# Changing a minibinder against ribonuclease P protein

The target is the ribonuclease P protein component from Terrimonas ferruginea.

Target sequence: MRHTLNKTQRLKSRKLIGRLFDKGRSFSFPPFRAYYLLDEDQAHGGENLLFGTGASSRHFKRAVDRNRIKRLIREAYRLQCGELRLQMKTVPLKLTVFVLYTGRDLPVYAEIAARMDLLLKKLSGVVEQQSGSAS

Starting binder, the first reference: ESERRFTFRIPEPDEAAILLIIALAKLNSGNPEEAIESIEEAAELIESEAKDGDYIDVEIIIN

Modelled complex:
């Protein structure tokens, strides 16, 4: 495209974001804020559980600190996500999760791991309720 | 190969988190180029409206 986005295209993008905002959900879960989208699985080859994480430059100006935060959260997720991944294989749903670190201080791994365990259990409950399964 | 990671930056208002969810959902549906384009379009729009913004360093994990 030779042209940048004009104002009409920008307004259409904002409307799309607004519609998708209705489907996405978020909640505070210190030291995280969790965002997730649970939708029908179209069975088109992708993983049906996706994870992302992030750290804000506002609170952590040094890239090394933001990279450490993301690394700790990634490791906790990788070690603990097994049950949720197995659960997701039994339902016709896709779950997309994004975990933003909102703590004021650099975290220690033990704190991250403990909160990740509880977060993943909460998400498992959300999936269970949406699938209509009695647990 | 069993794990792929994508890193990028997006503007930091609350809408940035929604854009991340949209992009992640598009990656989860098997549309990675479309997801990246969506993030870039929305980030460009947000940045043009917000003159001074912090950003979020993002990492997405694909298995």
């Amino acid at each position: 495209m030779r042209h940048t986005l004009n104002k009409t295209q920008r307004l259409k993008s904002r409307k799309l974001i607004g519609r998708l905002f209705d489907k996405g959900r978020s909640f505070s879960f210190p030291p995280f804020r969790a965002y997730y989208l649970l939708d029908e699985d179209q069975a088109h080859g992708g993983e049906n559980l996706l994870f992302g994480t992030g750290a804000s430059s506002r609170h952590f100006k040094r890239a090394v600190d933001r990279n450490r935060i993301k690394r700790l959260i990634r490791e906790a997720y990788r070690l603990q996500c097994g049950e949720l991944r197995l659960q997701m294989k039994t339902v016709p749903l896709k779950l997309t999760v994004f975990v933003l670190y909102t703590g004021r201080d650099l975290p220690v791994y033990a704190e991250i791991a403990a909160r990740m365990d509880l977060l993943l259990k909460k998400l498992s409950g959300v999936v269970e309720q949406q699938s209509g399964s009695a647990s | 190969e069993s794990e792929r990671r994508f890193t990028f930056r997006i503007p930091e208002p609350d809408e940035a988190a929604i854009l991340l969810i949209i992009a992640l959902a598009k990656l989860n549906s098997g549309n990675p180029e479309e997801a990246i384009e969506s993030i870039e379009e929305a980030a460009e729009l947000i940045e043009s409206e917000a003159k001074d913004g912090d950003y979020i360093d993002v990492e997405i994990i694909i298995n």

All structures and binding effects here are computed rather than measured, and may be mistaken.

## L19F and D54E

Q: What follows from enlarging binder Leu19, in the first helix, and lengthening loop residue Asp54?

A: Predicted binding is essentially unchanged, and the reference stays. Phe19 reaches target Phe21, Gly24, Arg25 and Tyr35, where leucine has no lasting contact. Glu54 keeps the salt bridge to target Lys61 but loses the bridge to Arg58 and the hydrogen bond to Ser57. Gain and loss may cancel.

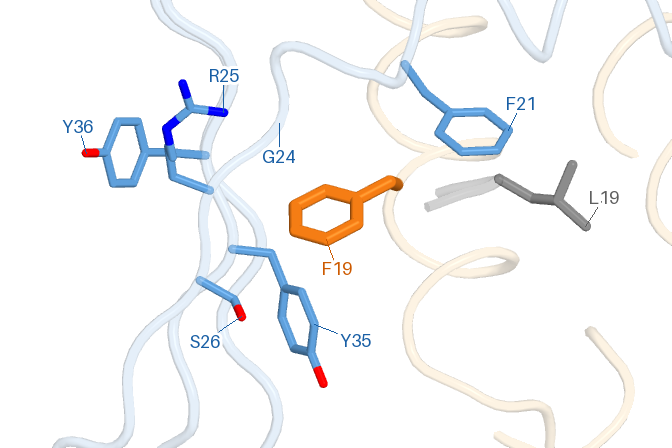
L19F, with the old binder overlaid on the new pose, shows the old side chain in gray, the new in orange, and target residues including Phe21 and Tyr35 in blue. In every panel, a dashed line is a polar contact in that particular model; a bond that most other predictions lack is treated as absent in the text.

## L27K and E59D

Q: How does the binder fare with lysine at first-helix position 27 and a shorter acid at second-strand position 59?

A: It comes out ahead in the prediction and becomes the reference. Asp59 retains the backbone pairing with target Thr53 and the salt bridge to Arg74, and adds a bridge to Lys70. Neither residue at binder position 27 steadily touches the target, so the acid is the likelier contributor, though it is not tested alone. Binder Glu3 and Asp54 lose some polar contacts.

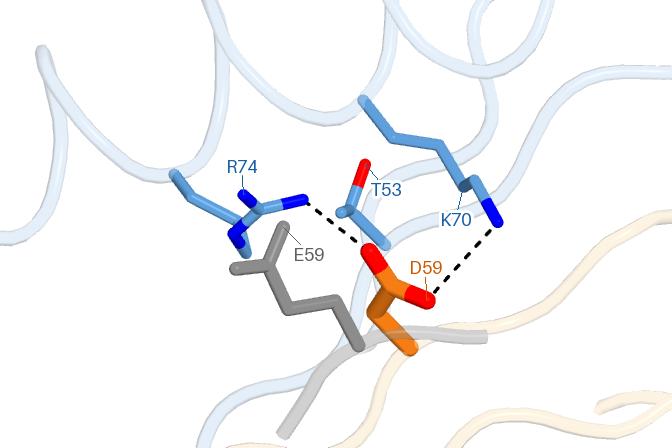
E59D is shown with target Thr53, Lys70 and Arg74.

## K26Q and V58M

Q: What if binder Lys26, in the first helix, becomes glutamine and Val58, in the second strand, becomes methionine?

A: Predicted binding is improved, and both changes are kept. Unlike the lysine, Gln26 engages the target, hydrogen bonding to Thr96 and the backbone of Leu37 and Lys94. Its amide suits such partners because it both donates and accepts hydrogen bonds. Met58, like valine, rests against target Phe98. The binder also shifts, bringing its Glu15 to target Ser26 and its Ile22 to target Tyr35 and Tyr36. Neither change can claim sole credit.

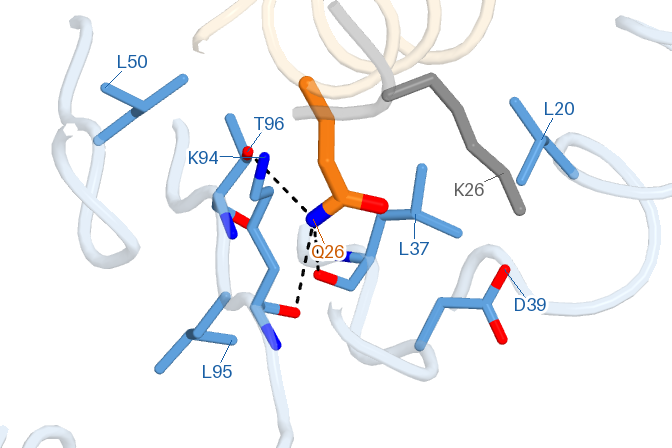
K26Q appears among target residues including Leu37, Lys94 and Thr96.

## K27R and I60S

Q: What does arginine at binder position 27 do alongside serine at second-strand position 60?

A: The variant scores far below the reference and is dropped. In the reference, Lys27 lies against target Leu16, while Ile60 grazes target Phe51, Gly52 and Phe98. The variant cannot be placed reliably, so its contacts are unknown. Losing a hydrophobic, strand-favoring isoleucine is a plausible cause, but the arginine may contribute.

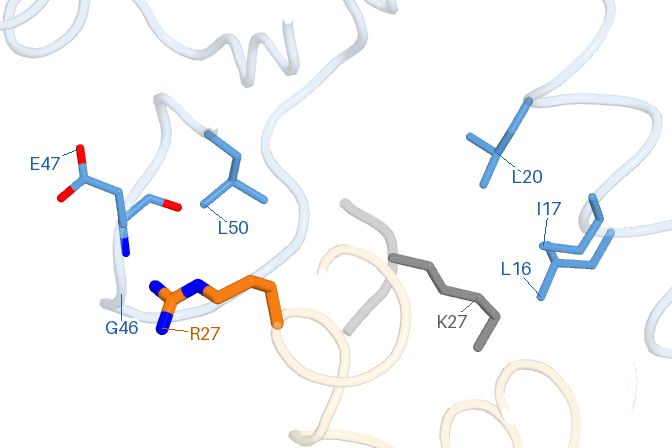
K27R is overlaid on the earlier pose near target Leu16, Ile17 and Leu20.

## E41D and I46L

Q: Do conservative swaps at Glu41 and Ile46, in the binder's second helix, matter?

A: The variant is superior by the score and becomes the reference. Glu41 only brushes target Leu5, and Asp41 has no persistent partner; nor does either residue at binder position 46. The contacts do not explain the gain.

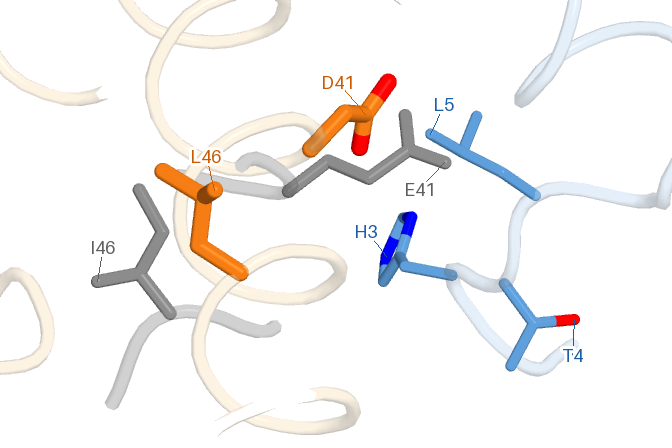
E41D and I46L are shown with target His3, Thr4 and Leu5.

## S48E and E49M

Q: Further along that helix, what happens when binder Ser48 becomes glutamate and Glu49 becomes methionine?

A: Predicted binding is reduced, so neither change is kept. The faint contact between Glu49 and target Arg10 disappears, and binder position 48 stays unengaged. Binder Gln26 gains a backbone hydrogen bond to target Lys94. Removing an acid near a positive target residue may be the cost, but the evidence is thin.

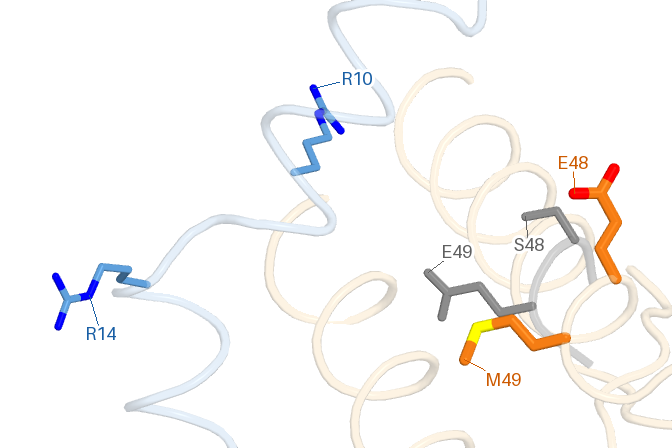
S48E and E49M appear with target Arg10 and Arg14.

## E49P and D59N

Q: What is the effect of proline at binder position 49 together with a neutral amide at 59?

A: The variant is expected to be a much weaker binder and is discarded. No dependable bound arrangement emerges. Asparagine cannot reproduce the salt bridges from Asp59 to target Lys70 and Arg74, and proline tends to disrupt helices, so either change could be responsible.

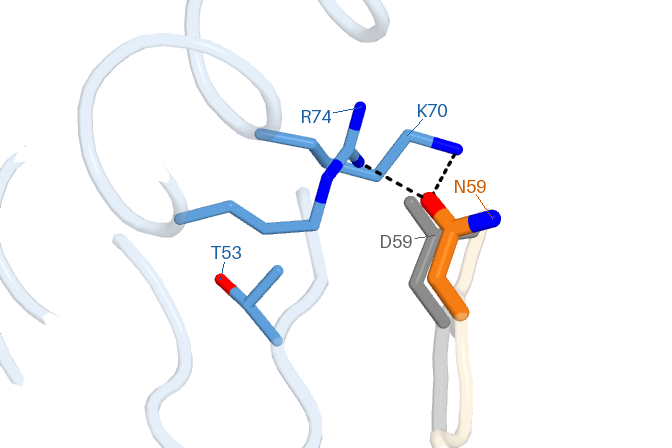
D59N is drawn with target Thr53, Lys70 and Arg74.

## E15F

Q: How does an aromatic ring serve in place of Glu15, in the binder's first helix?

A: It comes out behind in the prediction, and Glu15 stays. Glutamate hydrogen bonds to target Ser26, pairs with Arg33 and touches Tyr35. Phenylalanine lies against target Phe21, Ser26 and Tyr35 but gives up the polar bonds, and binder Leu19 loses its contact with target Tyr35. Added packing here and at binder Ile22 and Gln26 apparently does not compensate.

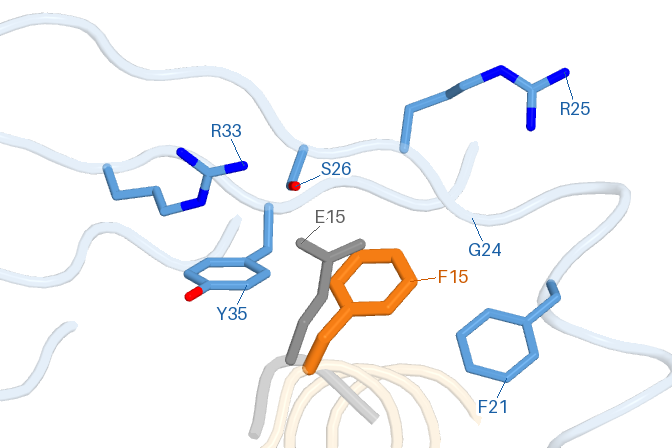
E15F is shown with target residues including Phe21, Ser26, Arg33 and Tyr35.

## M58E

Q: What happens when Met58, in the binder's second strand, becomes an acid?

A: Predicted binding is sharply reduced, and the reference stands. Methionine, like valine before it, sits against target Phe98, whereas the glutamate variant has no trustworthy placement. This nonpolar spot probably offers a charge nothing to replace the water it must shed.

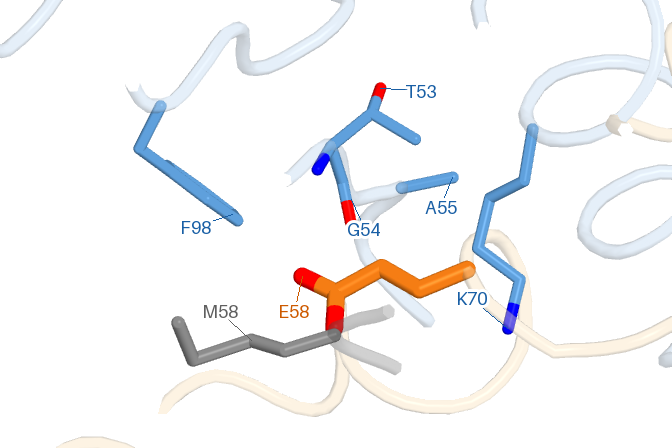
M58E is overlaid on the earlier pose with target residues including Gly54 and Phe98.

## I61E

Q: What does an acid do at binder Ile61, at the end of the same strand?

A: This variant scores above the reference and replaces it. Glu61 keeps the backbone pairing with target Phe51, adds a hydrogen bond to that residue's backbone, and touches target Leu50 and Phe51 instead of Arg74. Binder Ile56 trades contact with target Gly54 for Ala55. The extra bonding may secure the strand's end; no new salt bridge appears.

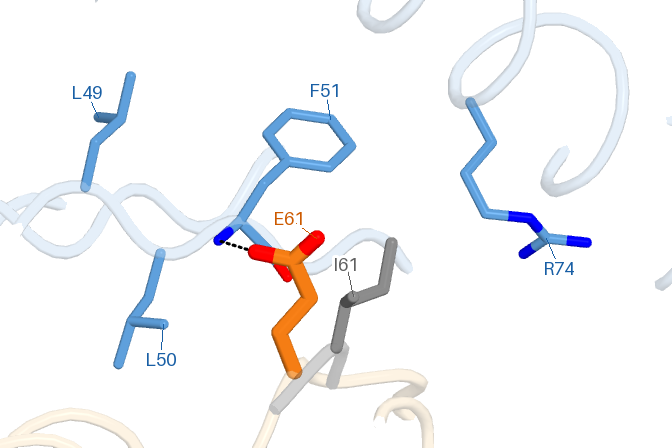
I61E appears with target Leu49, Leu50, Phe51 and Arg74.

## E15D and D59S

Q: How does shortening binder Glu15 combine with serine at position 59?

A: The pair falls far behind in the prediction and is not kept. With no credible complex to inspect, the cause is uncertain. Serine lacks the charge that Asp59 offers target Lys70 and Arg74, while Asp15 may be too short to reach target Ser26 and Tyr35 as glutamate does.

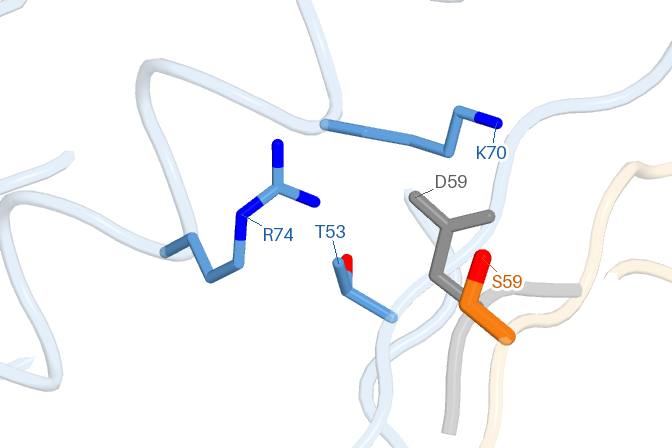
D59S is overlaid on the earlier pose beside target Thr53, Lys70 and Arg74.

## E12Q

Q: What comes of neutralizing binder loop residue Glu12?

A: The variant is expected to be a stronger binder and becomes the reference. Glu12 hydrogen bonds to target Ser56 and touches Arg58, yet Gln12 holds no regular contact. A salt bridge from binder Asp54 to target Lys61, seen in the outgoing reference, also goes. These losses leave the improvement unexplained.

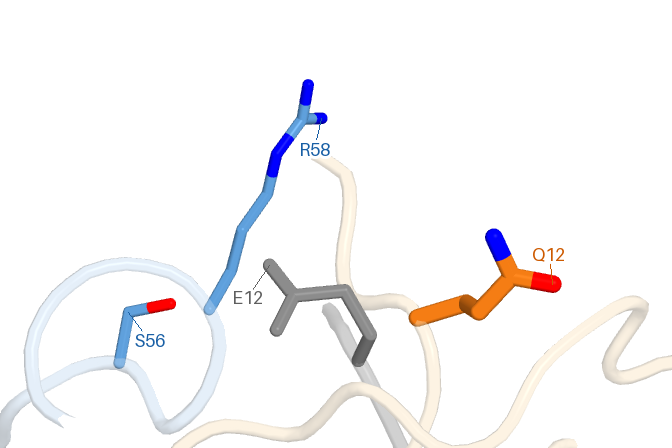
E12Q is shown with target Ser56 and Arg58.

## I22L

Q: Does moving the side-chain branch matter at Ile22, in the binder's first helix?

A: Predicted binding is about the same, and Ile22 is retained. Both isomers nestle against target Tyr35, Thr96 and Phe98, with leucine touching Leu37 instead of Tyr36. This patch seems to accept either hydrophobic shape.

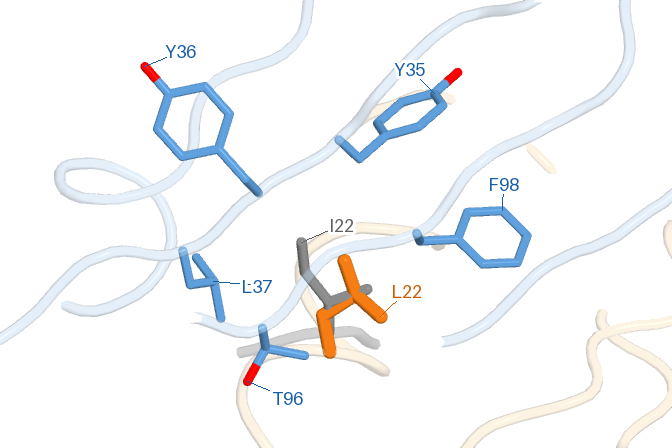
I22L appears with target Tyr35, Tyr36, Leu37, Thr96 and Phe98.

## I60Q

Q: How does glutamine fare in place of Ile60, in the binder's second strand?

A: It is far inferior by the score, so Ile60 stays. Isoleucine lies over target Gly52, while the variant's position on the target is unresolved. Glycine has no side chain, and a branched hydrophobic residue may cover that flat spot while steadying the binder's strand. That reading also fits the earlier variant containing I60S.

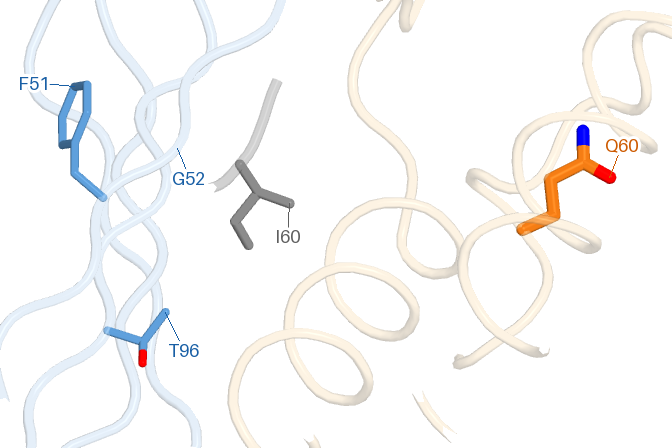
I60Q is overlaid on the earlier pose near target Phe51, Gly52 and Thr96.

## E49M and D54N

Q: What results from replacing binder Glu49 with methionine and Asp54 with asparagine?

A: Predicted binding is greatly reduced, and the reference holds. Neither residue at binder position 49 has a stable target partner. Asn54 keeps the contact with target Arg58 and even adds a hydrogen bond to Ser57. The contacts do not account for the drop, though lost negative charge near a basic target might.

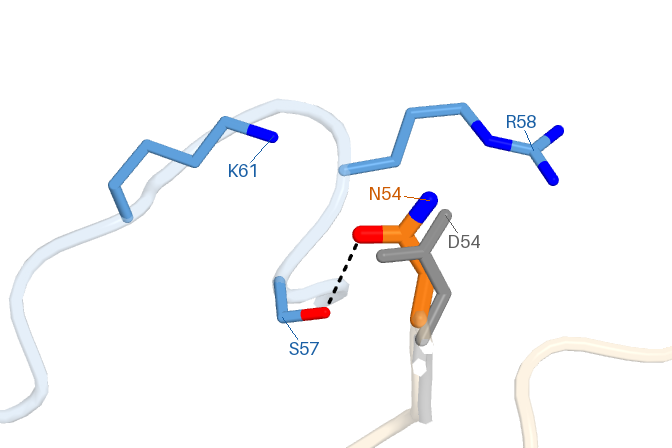
D54N is drawn with target Ser57, Arg58 and Lys61.

## Q26N

Q: What if the amide side chain at binder position 26 is one carbon shorter?

A: The variant scores below the reference, and Gln26 remains. Asn26 still hydrogen bonds to target Thr96 and touches Leu37 and Lys94, but no longer bonds to their backbone. Binder Ile60 also loses contact with target Gly52. Glutamine's reach appears to matter.

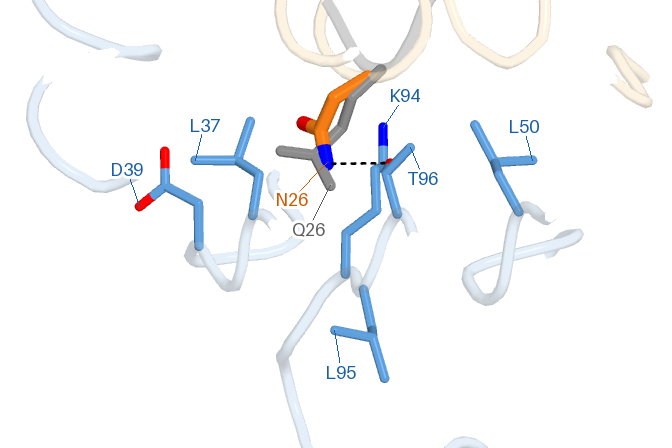
Q26N is shown among target residues including Leu37, Lys94 and Thr96.

## D54N

Q: What does asparagine at binder position 54 do by itself?

A: Predicted binding is effectively unchanged, and the reference keeps Asp54. Both residues lean on target Arg58, so this charge seems dispensable alone. The earlier large drop therefore points to E49M or to the combination.

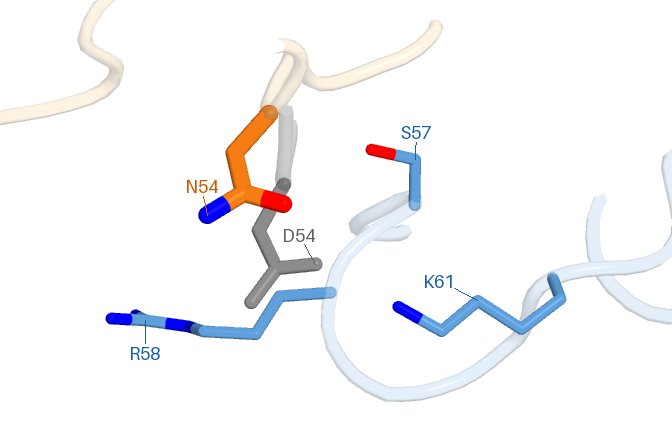
D54N appears beside target Ser57, Arg58 and Lys61.

## The resulting design

The best design carries E12Q, K26Q, L27K, E41D, I46L, V58M, E59D and I61E. It scores far above the start, and its interface is predicted with confidence.

Final sequence: ESERRFTFRIPQPDEAAILLIIALAQKNSGNPEEAIESIEDAAELLESEAKDGDYIDMDIEIN

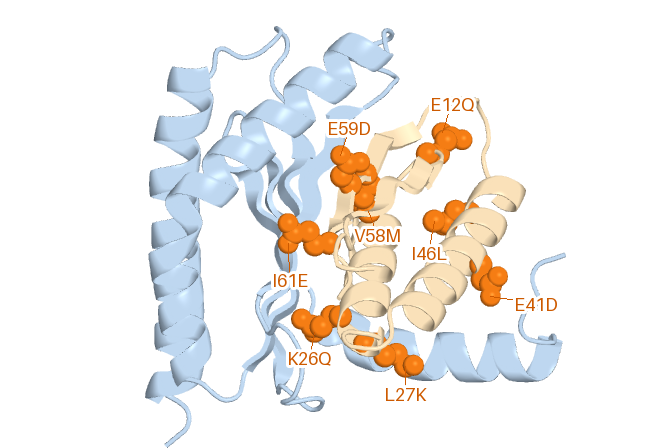
The whole final complex shows the target in pale blue and the binder in pale orange, with side chains that differ from the start as orange spheres.

## What this target wants from a binder

The predictions favor a binder strand, Tyr55 to Glu61, whose backbone pairs with target Ser57, Ala55, Thr53 and Phe51. One face suits acids: binder Asp57 meets target Arg66, binder Asp59 meets target Lys70 and Arg74, and glutamate is preferred to isoleucine at binder position 61. The other face suits hydrophobic side chains, with binder Ile56 and Met58 against target Phe98 and binder Ile60 over target Gly52.

The binder's first helix supplies most of the remaining modelled interface. Its Ala16, Ile18, Leu19 and Ile22 cover an aromatic patch of target Phe21, Tyr35 and Phe98, and its Lys27 ends up against target Leu16, Ile17 and Leu20. Long polar side chains are favored at the helix ends: binder Glu15 for target Ser26 and Arg33, and binder Gln26 for target Thr96 and the backbone of Leu37 and Lys94.

In the binder, the predictions argue against an acid at 58, a polar residue at 60, phenylalanine at 15 and a shorter amide at 26. Replacing the acids at 49 or 59 with neutral residues also looks risky, although that evidence comes only from paired changes.